User: The target is LolD, a bacterial lipoprotein-releasing ATP-binding protein: MRGIDLEVKGGEAVAIVGVSGAGKSTLLHLLAGLDRPTAGKIELQGQSYQALSDEQLARVRARSIGIVYQAHHLLPEFTALENVMMPALIARHDQKDADKTARELLSDVGLAHRLTHRPGELSGGEQQRVAIARALALSPELLLADEPTGNLDMKTSEGVHELLSELQARRGLTLVIVTHNEHLAAAMEHTVRLVDGHLE

The starting nanobody is: EVQVVESGGGLVQPGGSLRLSCAASGFSLSDPAWALGWYRQAPGNQHERVAIIFSGGITLYPDSVKGRFTISRDNAKNTGYLQMNSLKSEDTAVYYCAAHNLGPIPETYWGQGTQVTVSS

Here is the predicted structure of the unmutated complex.
């Protein structure tokens, strides 16, 4: 609700720290294009969100945003491979292509040997790696991560942080991470702090 | 409220057939965000998925039932079906229908189950 000025260039990695409670939810909705800013300026990948028509904002949401939540939200009845395929199957992509892409993504997150495991057979860090792979299933240009290691111990969190950095660099992703983890934030290209509803 | 209700279980001899029904409400089987699955559980085992159908018509089966079981749907009745042919004693289980919400925060809604017993 407060005016927030934020610019994220294509292929950039930004950590946002100091976000709490309802402010976090509001910020993530704005970044995902679910709400329009009422004040301030948000620009992602060269696009000013407050200048977009309703139609243009809907296109932003539809094309290019992957989201990783603190809770992995994997379907327990589905294998790792099936969970990662799901966005493509919903989008009616060819099943053979969806399978191929999901296998590549699971290999990219270090789980090439866990394809047939269900979430209950995976560690918390492995579950989150599957969720990251799923978020990339439609080849998004922007990856938003909401406390992606908030449920993990320190050692596991470091592994997931390294993975996100490697994926961002390798795939040329625009990455925005909202986190309380100062170690993750320090590893990003840019860190901004939200103080009293304003970025510094 | 999303609900699924199974019917059609029973006792059948090996080699026989059964058709299970799953009446769905609270969502449409034609909605791309949803899929309908059939699962089974024998005592002491985890749920095993035996069929799933997506709104676009894609179906998946494990090798244990491929060629013997067929999942289908009638969108006008908002009802799914599992045709089970060439039944074996190993197919004895409680069969569950499941509605899978495949949206951003996925969730599964289970029926109460219907017993299928394959015995001579």
């Amino acid at each position: 609700m407060r005016g927030i000025d934020l610019e994220v260039k294509g292929g950039e990695a930004v950590a946002i720290v100091g976000v709490s409670g309802a402010g976090k939810s509001t910020l993530l909705h704005l970044l995902a294009g679910l709400d329009r800013p009422t004040a301030g300026k948000i620009e992602l990948q060269g696009q000013s969100y407050q200048a977009l028509s309703d139609e243009q904002l809907a296109r932003v949401r539809a094309r290019s945003i992957g989201i990783v939540y603190q809770a992995h939200h994997l379907l327990p009845e589905f294998t790792a491979l099936e969970n990662v395929m799901m966005p493509a199957l919903i989008a009616r992509h060819d099943q053979k292509d969806a399978d191929k892409t999901a296998r590549e993504l699971l290999s990219d997150v270090g789980l090439a040997h866990r394809l047939t495991h269900r979430p209950g057979e995976l560690s918390g860090g492995e579950q989150q790696r599957v969720a990251i792979a799923r978020a990339l299933a439609l080849s998004p240009e922007l990856l938003l991560a909401d406390e992606p290691t908030g449920n993990l111990d320190m050692k596991t969190s470091e592994g997931v942080h390294e993975l996100l950095s490697e994926l961002q660099a390798r795939r040329g992703l625009t990455l925005v991470i909202v986190t309380h983890n100062e170690h993750l934030a320090a590893a990003m290209e840019h860190t901004v702090r939200l103080v009293d509803g304003h970025l510094e | 409220e999303v609900q699924v209700v199974e019917s059609g279980g029973g006792l059948v001899q090996p080699g026989g057939s059964l058709r299970l029904s799953c009446a769905a409400s609270g969502f449409s089987l034609s909605d791309p965000a949803w899929a309908l699955g059939w699962y089974r559980q024998a005592p002491g085992n985890q749920h095993e998925r035996v069929a799933i159908i997506f709104s676009g018509g894609i179906t998946l089966y494990p090798d244990s039932v491929k060629g013997r079981f067929t999942i289908s749907r009638d969108n006008a009745k908002n009802t799914g079906y599992l045709q089970m042919n060439s039944l074996k004693s190993e197919d004895t289980a409680v069969y569950y229908c499941a509605a899978h919400n495949l949206g951003p925060i996925p969730e599964t809604y289970w029926g109460q189950g219907t017993q299928v017993t394959v015995s001579s």

What is the site like?

Advisor: Every structure and binding effect here is computed, not measured. With each chain numbered sequentially, the binder's CDR2 and CDR3 loops cover target Leu75, Phe78, Met86, Leu89 and Ile90, a hydrophobic patch. Its framework meets the target's charged Glu77, Glu82 and Arg118.

User: What happens with tyrosine in place of the binder's Phe54 and asparagine in place of Ser55?

Advisor: Predicted affinity rises, making this design the reference for comparisons. In CDR2, Tyr54 keeps target Leu89 but loses Met86, while Asn55 hydrogen-bonds to target Arg92, which serine only grazes. The amide's longer reach may explain the gain, though neither substitution is isolated.

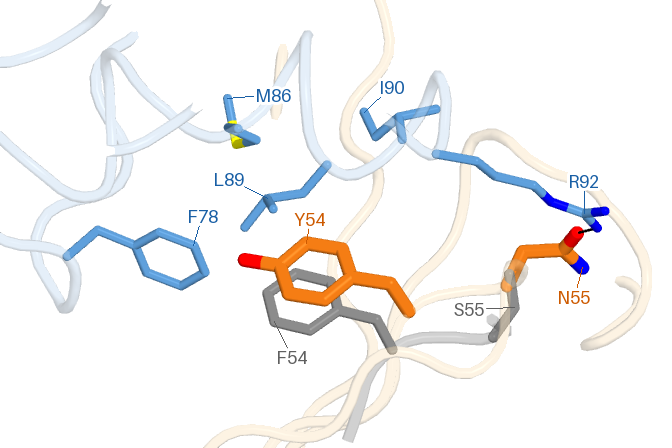
Tyr54 and Asn55 near target Leu89 and Arg92, with old side chains gray, new ones orange and target residues blue. Throughout, dashed lines are the polar contacts of just the one model drawn; the text counts only contacts that most of the models share.

User: And methionine in place of Leu36, glutamate in place of Pro104 and arginine in place of Glu107?

Advisor: This design ranks higher and becomes the reference. In CDR3, Glu104 rests against target Tyr69 and hydrogen-bonds to it, where proline hardly reaches. Carboxylates suit tyrosine's hydroxyl, so this is the likeliest contributor: Met36 has no steady contact, and position 107 still only brushes target Leu75.

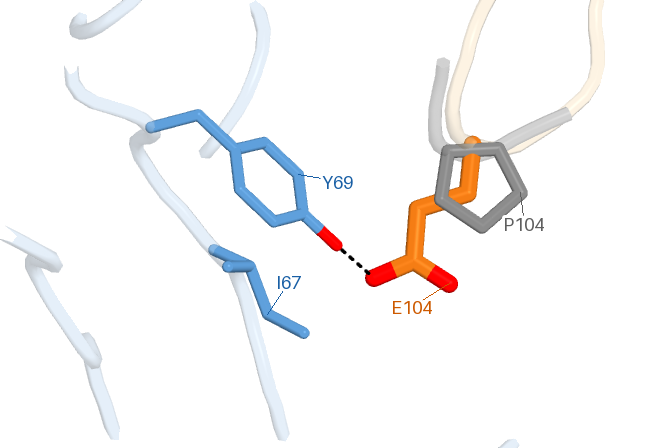
Glu104 with target Ile67 and Tyr69.

User: What about valine in place of Leu102 and lysine in place of Arg107?

Advisor: It scores below the reference. In CDR3, Val102 retains target Met86 and Ile90 but loses Phe78, suggesting valine is too short. Position 107 stays peripheral.

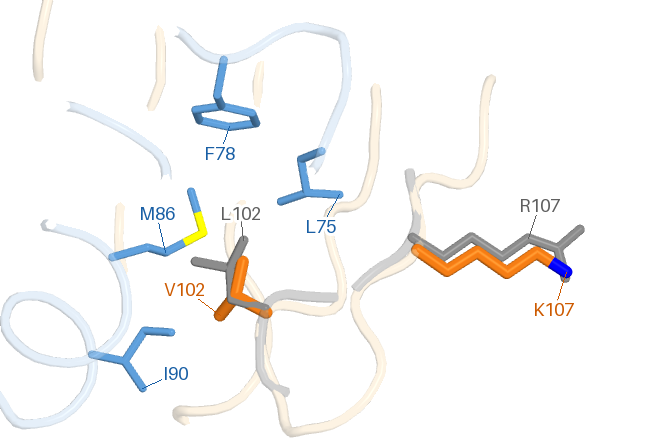
Val102 and Lys107 with target Leu75, Phe78 and Met86.

User: Phenylalanine in place of Tyr54, leucine in place of Glu104 and glycine in place of Arg107?

Advisor: Predicted affinity falls sharply. Phe54 regains target Met86, but Leu104 trades target Tyr69 for Ile67. Hydrophobic contact apparently cannot replace the hydrogen bond, although glycine may also loosen CDR3.

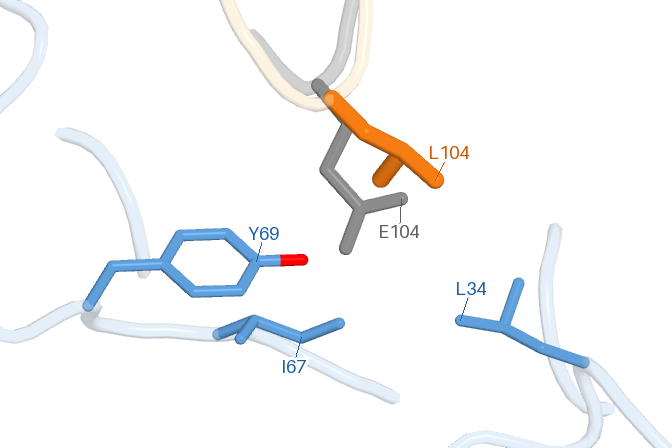
Leu104 with target Ile67 and Tyr69.

User: Serine in place of Pro32, leucine in place of Glu104 and proline in place of Arg107?

Advisor: This design ranks far lower. With CDR1 and CDR3 both altered, the binder's placement is too uncertain for contacts to explain the result.

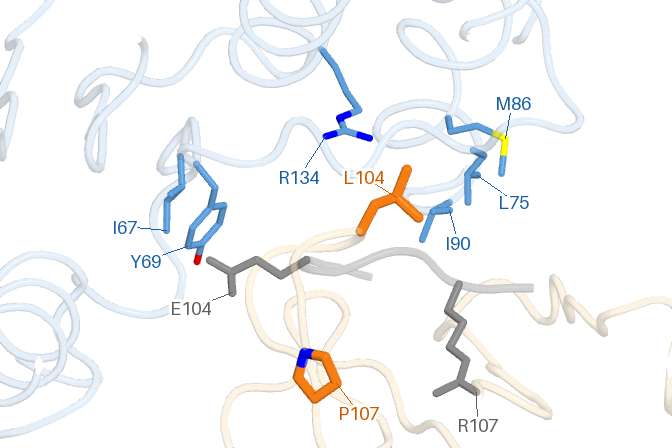
Leu104 and Pro107 with target Tyr69 and Leu75.

User: How about glycine in place of Glu104 and leucine in place of Pro106?

Advisor: It comes out behind in the prediction. Leu106 keeps target Leu75 and adds His73, but binder positions 104 and 105 both lose target Tyr69, which probably outweighs that gain.

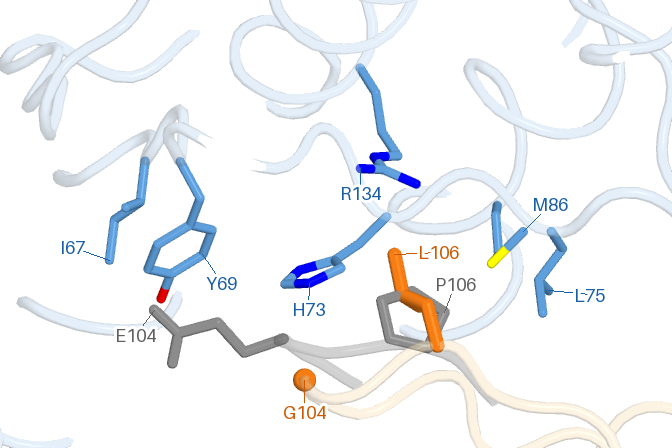
Gly104 and Leu106 with target Tyr69, His73 and Leu75.

User: Aspartate in place of Gly56 and asparagine in place of Leu60?

Advisor: This design scores above the reference and replaces it. In CDR2, Asp56 lies against target Arg92, which glycine scarcely meets, plausibly helped by their opposite charges. Asn60 loses a faint contact with target Gln95, while binder Pro106 picks up target His73.

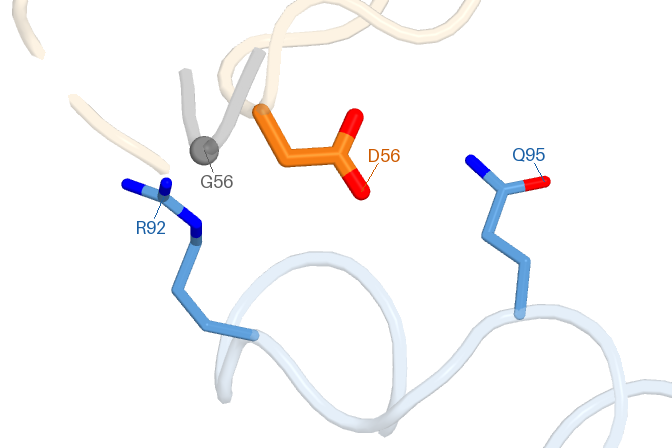
Asp56 with target Arg92 and Gln95.

User: Tyrosine in place of His100 and serine in place of Glu104?

Advisor: A much weaker binder is expected. In CDR3, Tyr100 preserves contact with target Phe78, but serine seems too short to hydrogen-bond to target Tyr69. Binder Asn55 also switches its bond from target Arg92 to the Leu89 backbone.

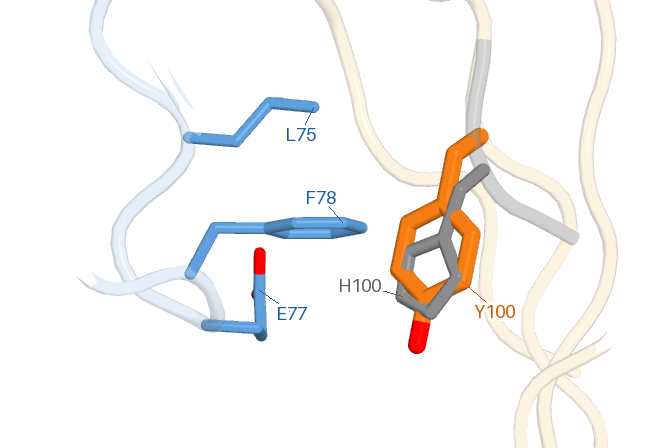
Tyr100 with target Glu77 and Phe78.

User: What of proline in place of Asp56 and tyrosine in place of Leu102?

Advisor: The design scores far below the reference. Binder positions 55 and 56 both release target Arg92, and Tyr102 exchanges target Phe78 for Leu75. Lost charge and added bulk could each contribute.

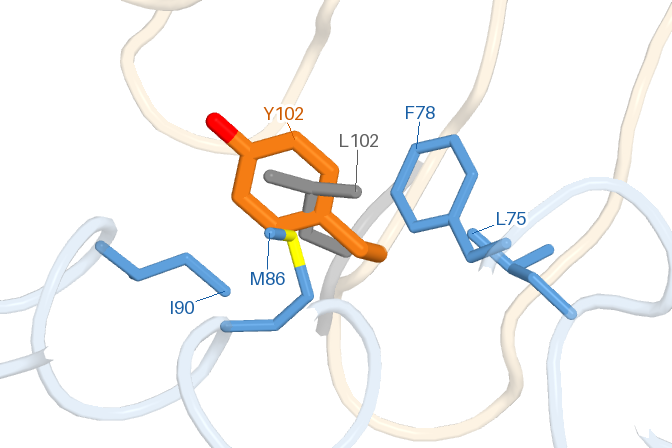
Tyr102 with target Leu75, Phe78 and Met86.

User: Tyrosine in place of Gly103 and serine in place of Glu104?

Advisor: Predicted affinity falls steeply. Tyr103 settles against target Ile90, but Ser104 loses target Tyr69. Removing glycine might also strain CDR3.

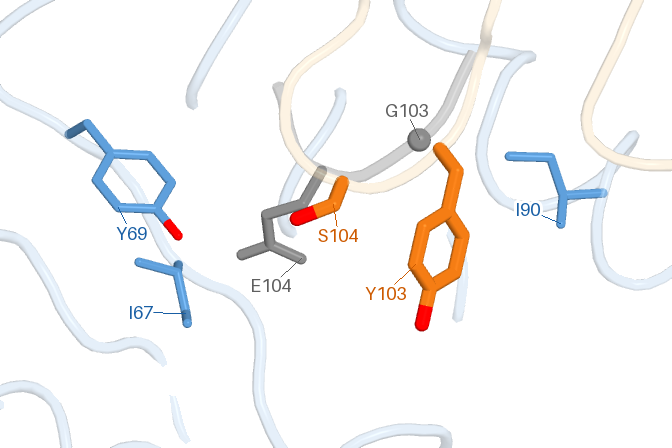
Tyr103 and Ser104 with target Tyr69 and Ile90.

User: Lysine in place of Tyr54 and alanine in place of His100?

Advisor: It ranks much lower, and the binder sits differently. Lys54 leaves target Leu89 for Arg92, where like charges probably repel. Ala100, lacking a ring, meets target Ile90 instead of Phe78.

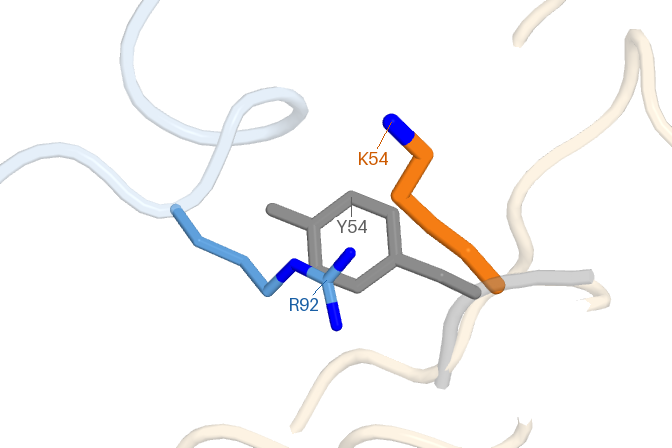
Lys54 near target Arg92, with the old binder overlaid on the new pose.

User: And threonine in place of Ala33 with tryptophan in place of Asn55?

Advisor: Predicted affinity is essentially unchanged, so the reference stays. Trp55 gives up the hydrogen bond to target Arg92 but leans on that residue and bonds to the target's Leu89 backbone, perhaps an even trade. In CDR1, position 33 still only skims target Ile90.

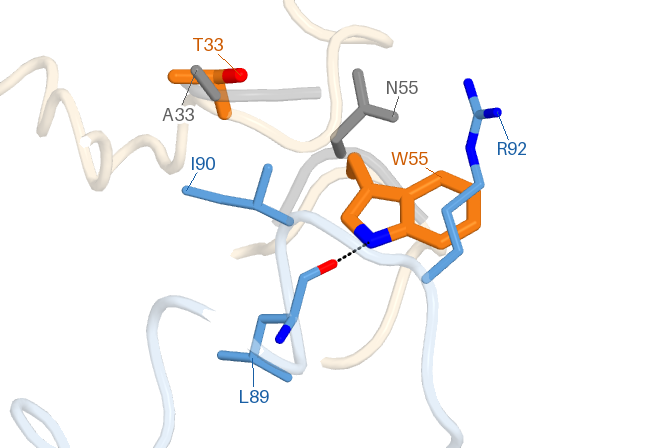
Thr33 and Trp55 with target Leu89, Ile90 and Arg92.

User: Aspartate in place of Asn55 and tyrosine in place of Thr108?

Advisor: This design comes out far behind in the prediction. The pose changes: Asp55 loses target Arg92, and CDR3's Tyr108 abandons the hydrogen bond to target Glu77 for Leu75, Met86 and Ile90. The ring may not fit where threonine does.

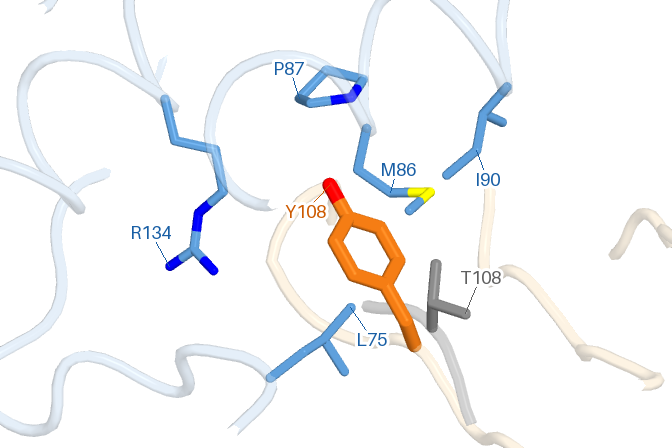
Tyr108 near target Leu75, Met86 and Ile90, with the old binder overlaid on the new pose.

User: Arginine in place of both Ile58 and Gly103, with threonine in place of Glu104?

Advisor: It ranks far lower. In CDR2, Arg58 keeps target Gln95 and adds Leu89, while Arg103 finds no steady partner. Thr104 touches target Tyr69 without the hydrogen bond, hinting that contact alone is insufficient.

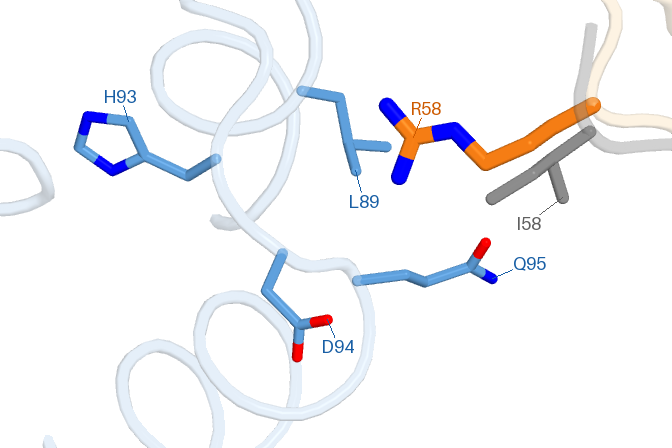
Arg58 with target Leu89 and Gln95.

User: Glutamine in place of Pro32, phenylalanine in place of Glu104 and asparagine in place of Thr108?

Advisor: The fall in predicted affinity is large. Gln32 engages target Ile90 more fully, but Phe104 swaps target Tyr69 for Ile67, as leucine does. Asn108 still hydrogen-bonds to target Glu77 but lacks threonine's packing. Either loss could matter.

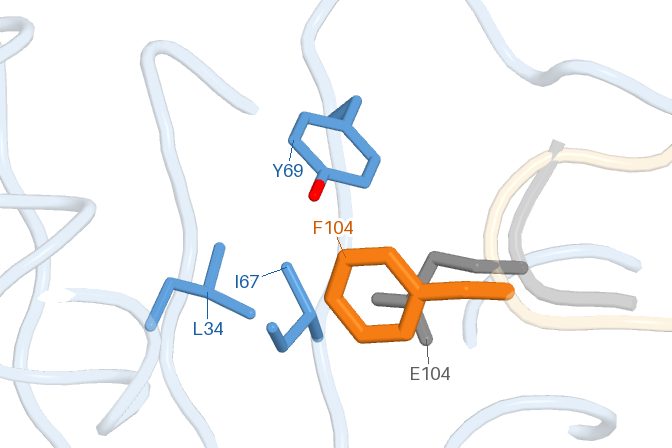
Phe104 with target Ile67 and Tyr69.

User: How about glycine in place of Ala33 and aspartate in place of Asn55?

Advisor: It is expected to be a weaker binder. Asp55 turns the hydrogen bond with target Arg92 into a salt bridge, and position 33 remains marginal, so the contacts do not explain the decline.

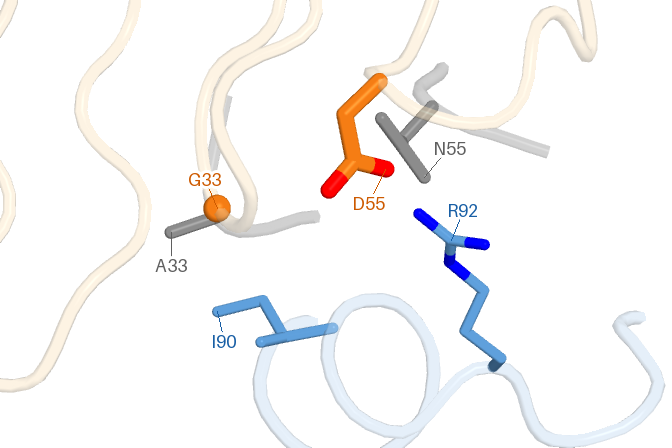
Gly33 and Asp55 with target Ile90 and Arg92.

User: Methionine in place of Pro32, tryptophan in place of Asp56 and serine in place of Ile58?

Advisor: This design scores far below the reference. Trp56 spreads across target Leu89, Ile90 and Arg92, possibly crowding its neighbors: binder Tyr54 loses target Leu89, and Asn55 its hydrogen bond. The smaller Ser58 hardly reaches target Gln95.

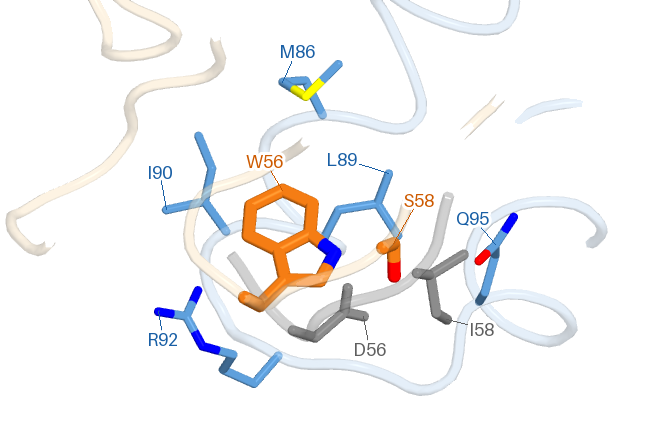
Trp56 and Ser58 with target Leu89, Arg92 and Gln95.

User: Which design ranks highest overall?

Advisor: The one carrying Met36, Tyr54, Asn55, Asp56, Asn60, Glu104 and Arg107, which ranks far above the start and has a confidently predicted interface: EVQVVESGGGLVQPGGSLRLSCAASGFSLSDPAWAMGWYRQAPGNQHERVAIIYNDGITNYPDSVKGRFTISRDNAKNTGYLQMNSLKSEDTAVYYCAAHNLGEIPRTYWGQGTQVTVSS

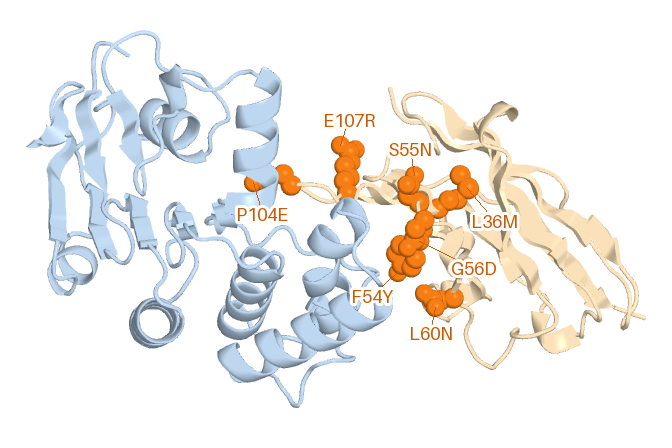
The final complex, with the target pale blue, the binder pale orange and substituted side chains as orange spheres.

User: What does this target want from a binder?

Advisor: The predictions favor a hydrophobic center with polar partners around it, though substitutions come in groups, so individual roles are inferred. Centrally, they favor leucine at binder position 102, spanning target Phe78, Met86 and Ile90, and an aromatic ring at 54 against target Leu89.

Around that, they favor glutamate at 104 for target Tyr69, since every design replacing it ranks lower, and compact threonine at 108 for target Glu77. Target Arg92 suits aspartate at 56 beside neutral asparagine at 55, where tryptophan also seems tolerated. The framework's Arg49, never varied, supplies a salt bridge to target Glu82.

They disfavor designs with positive charge at 54, aspartate at 55, a shorter side chain at 102, or large rings at 56, 102 or 108, even when new contacts appear.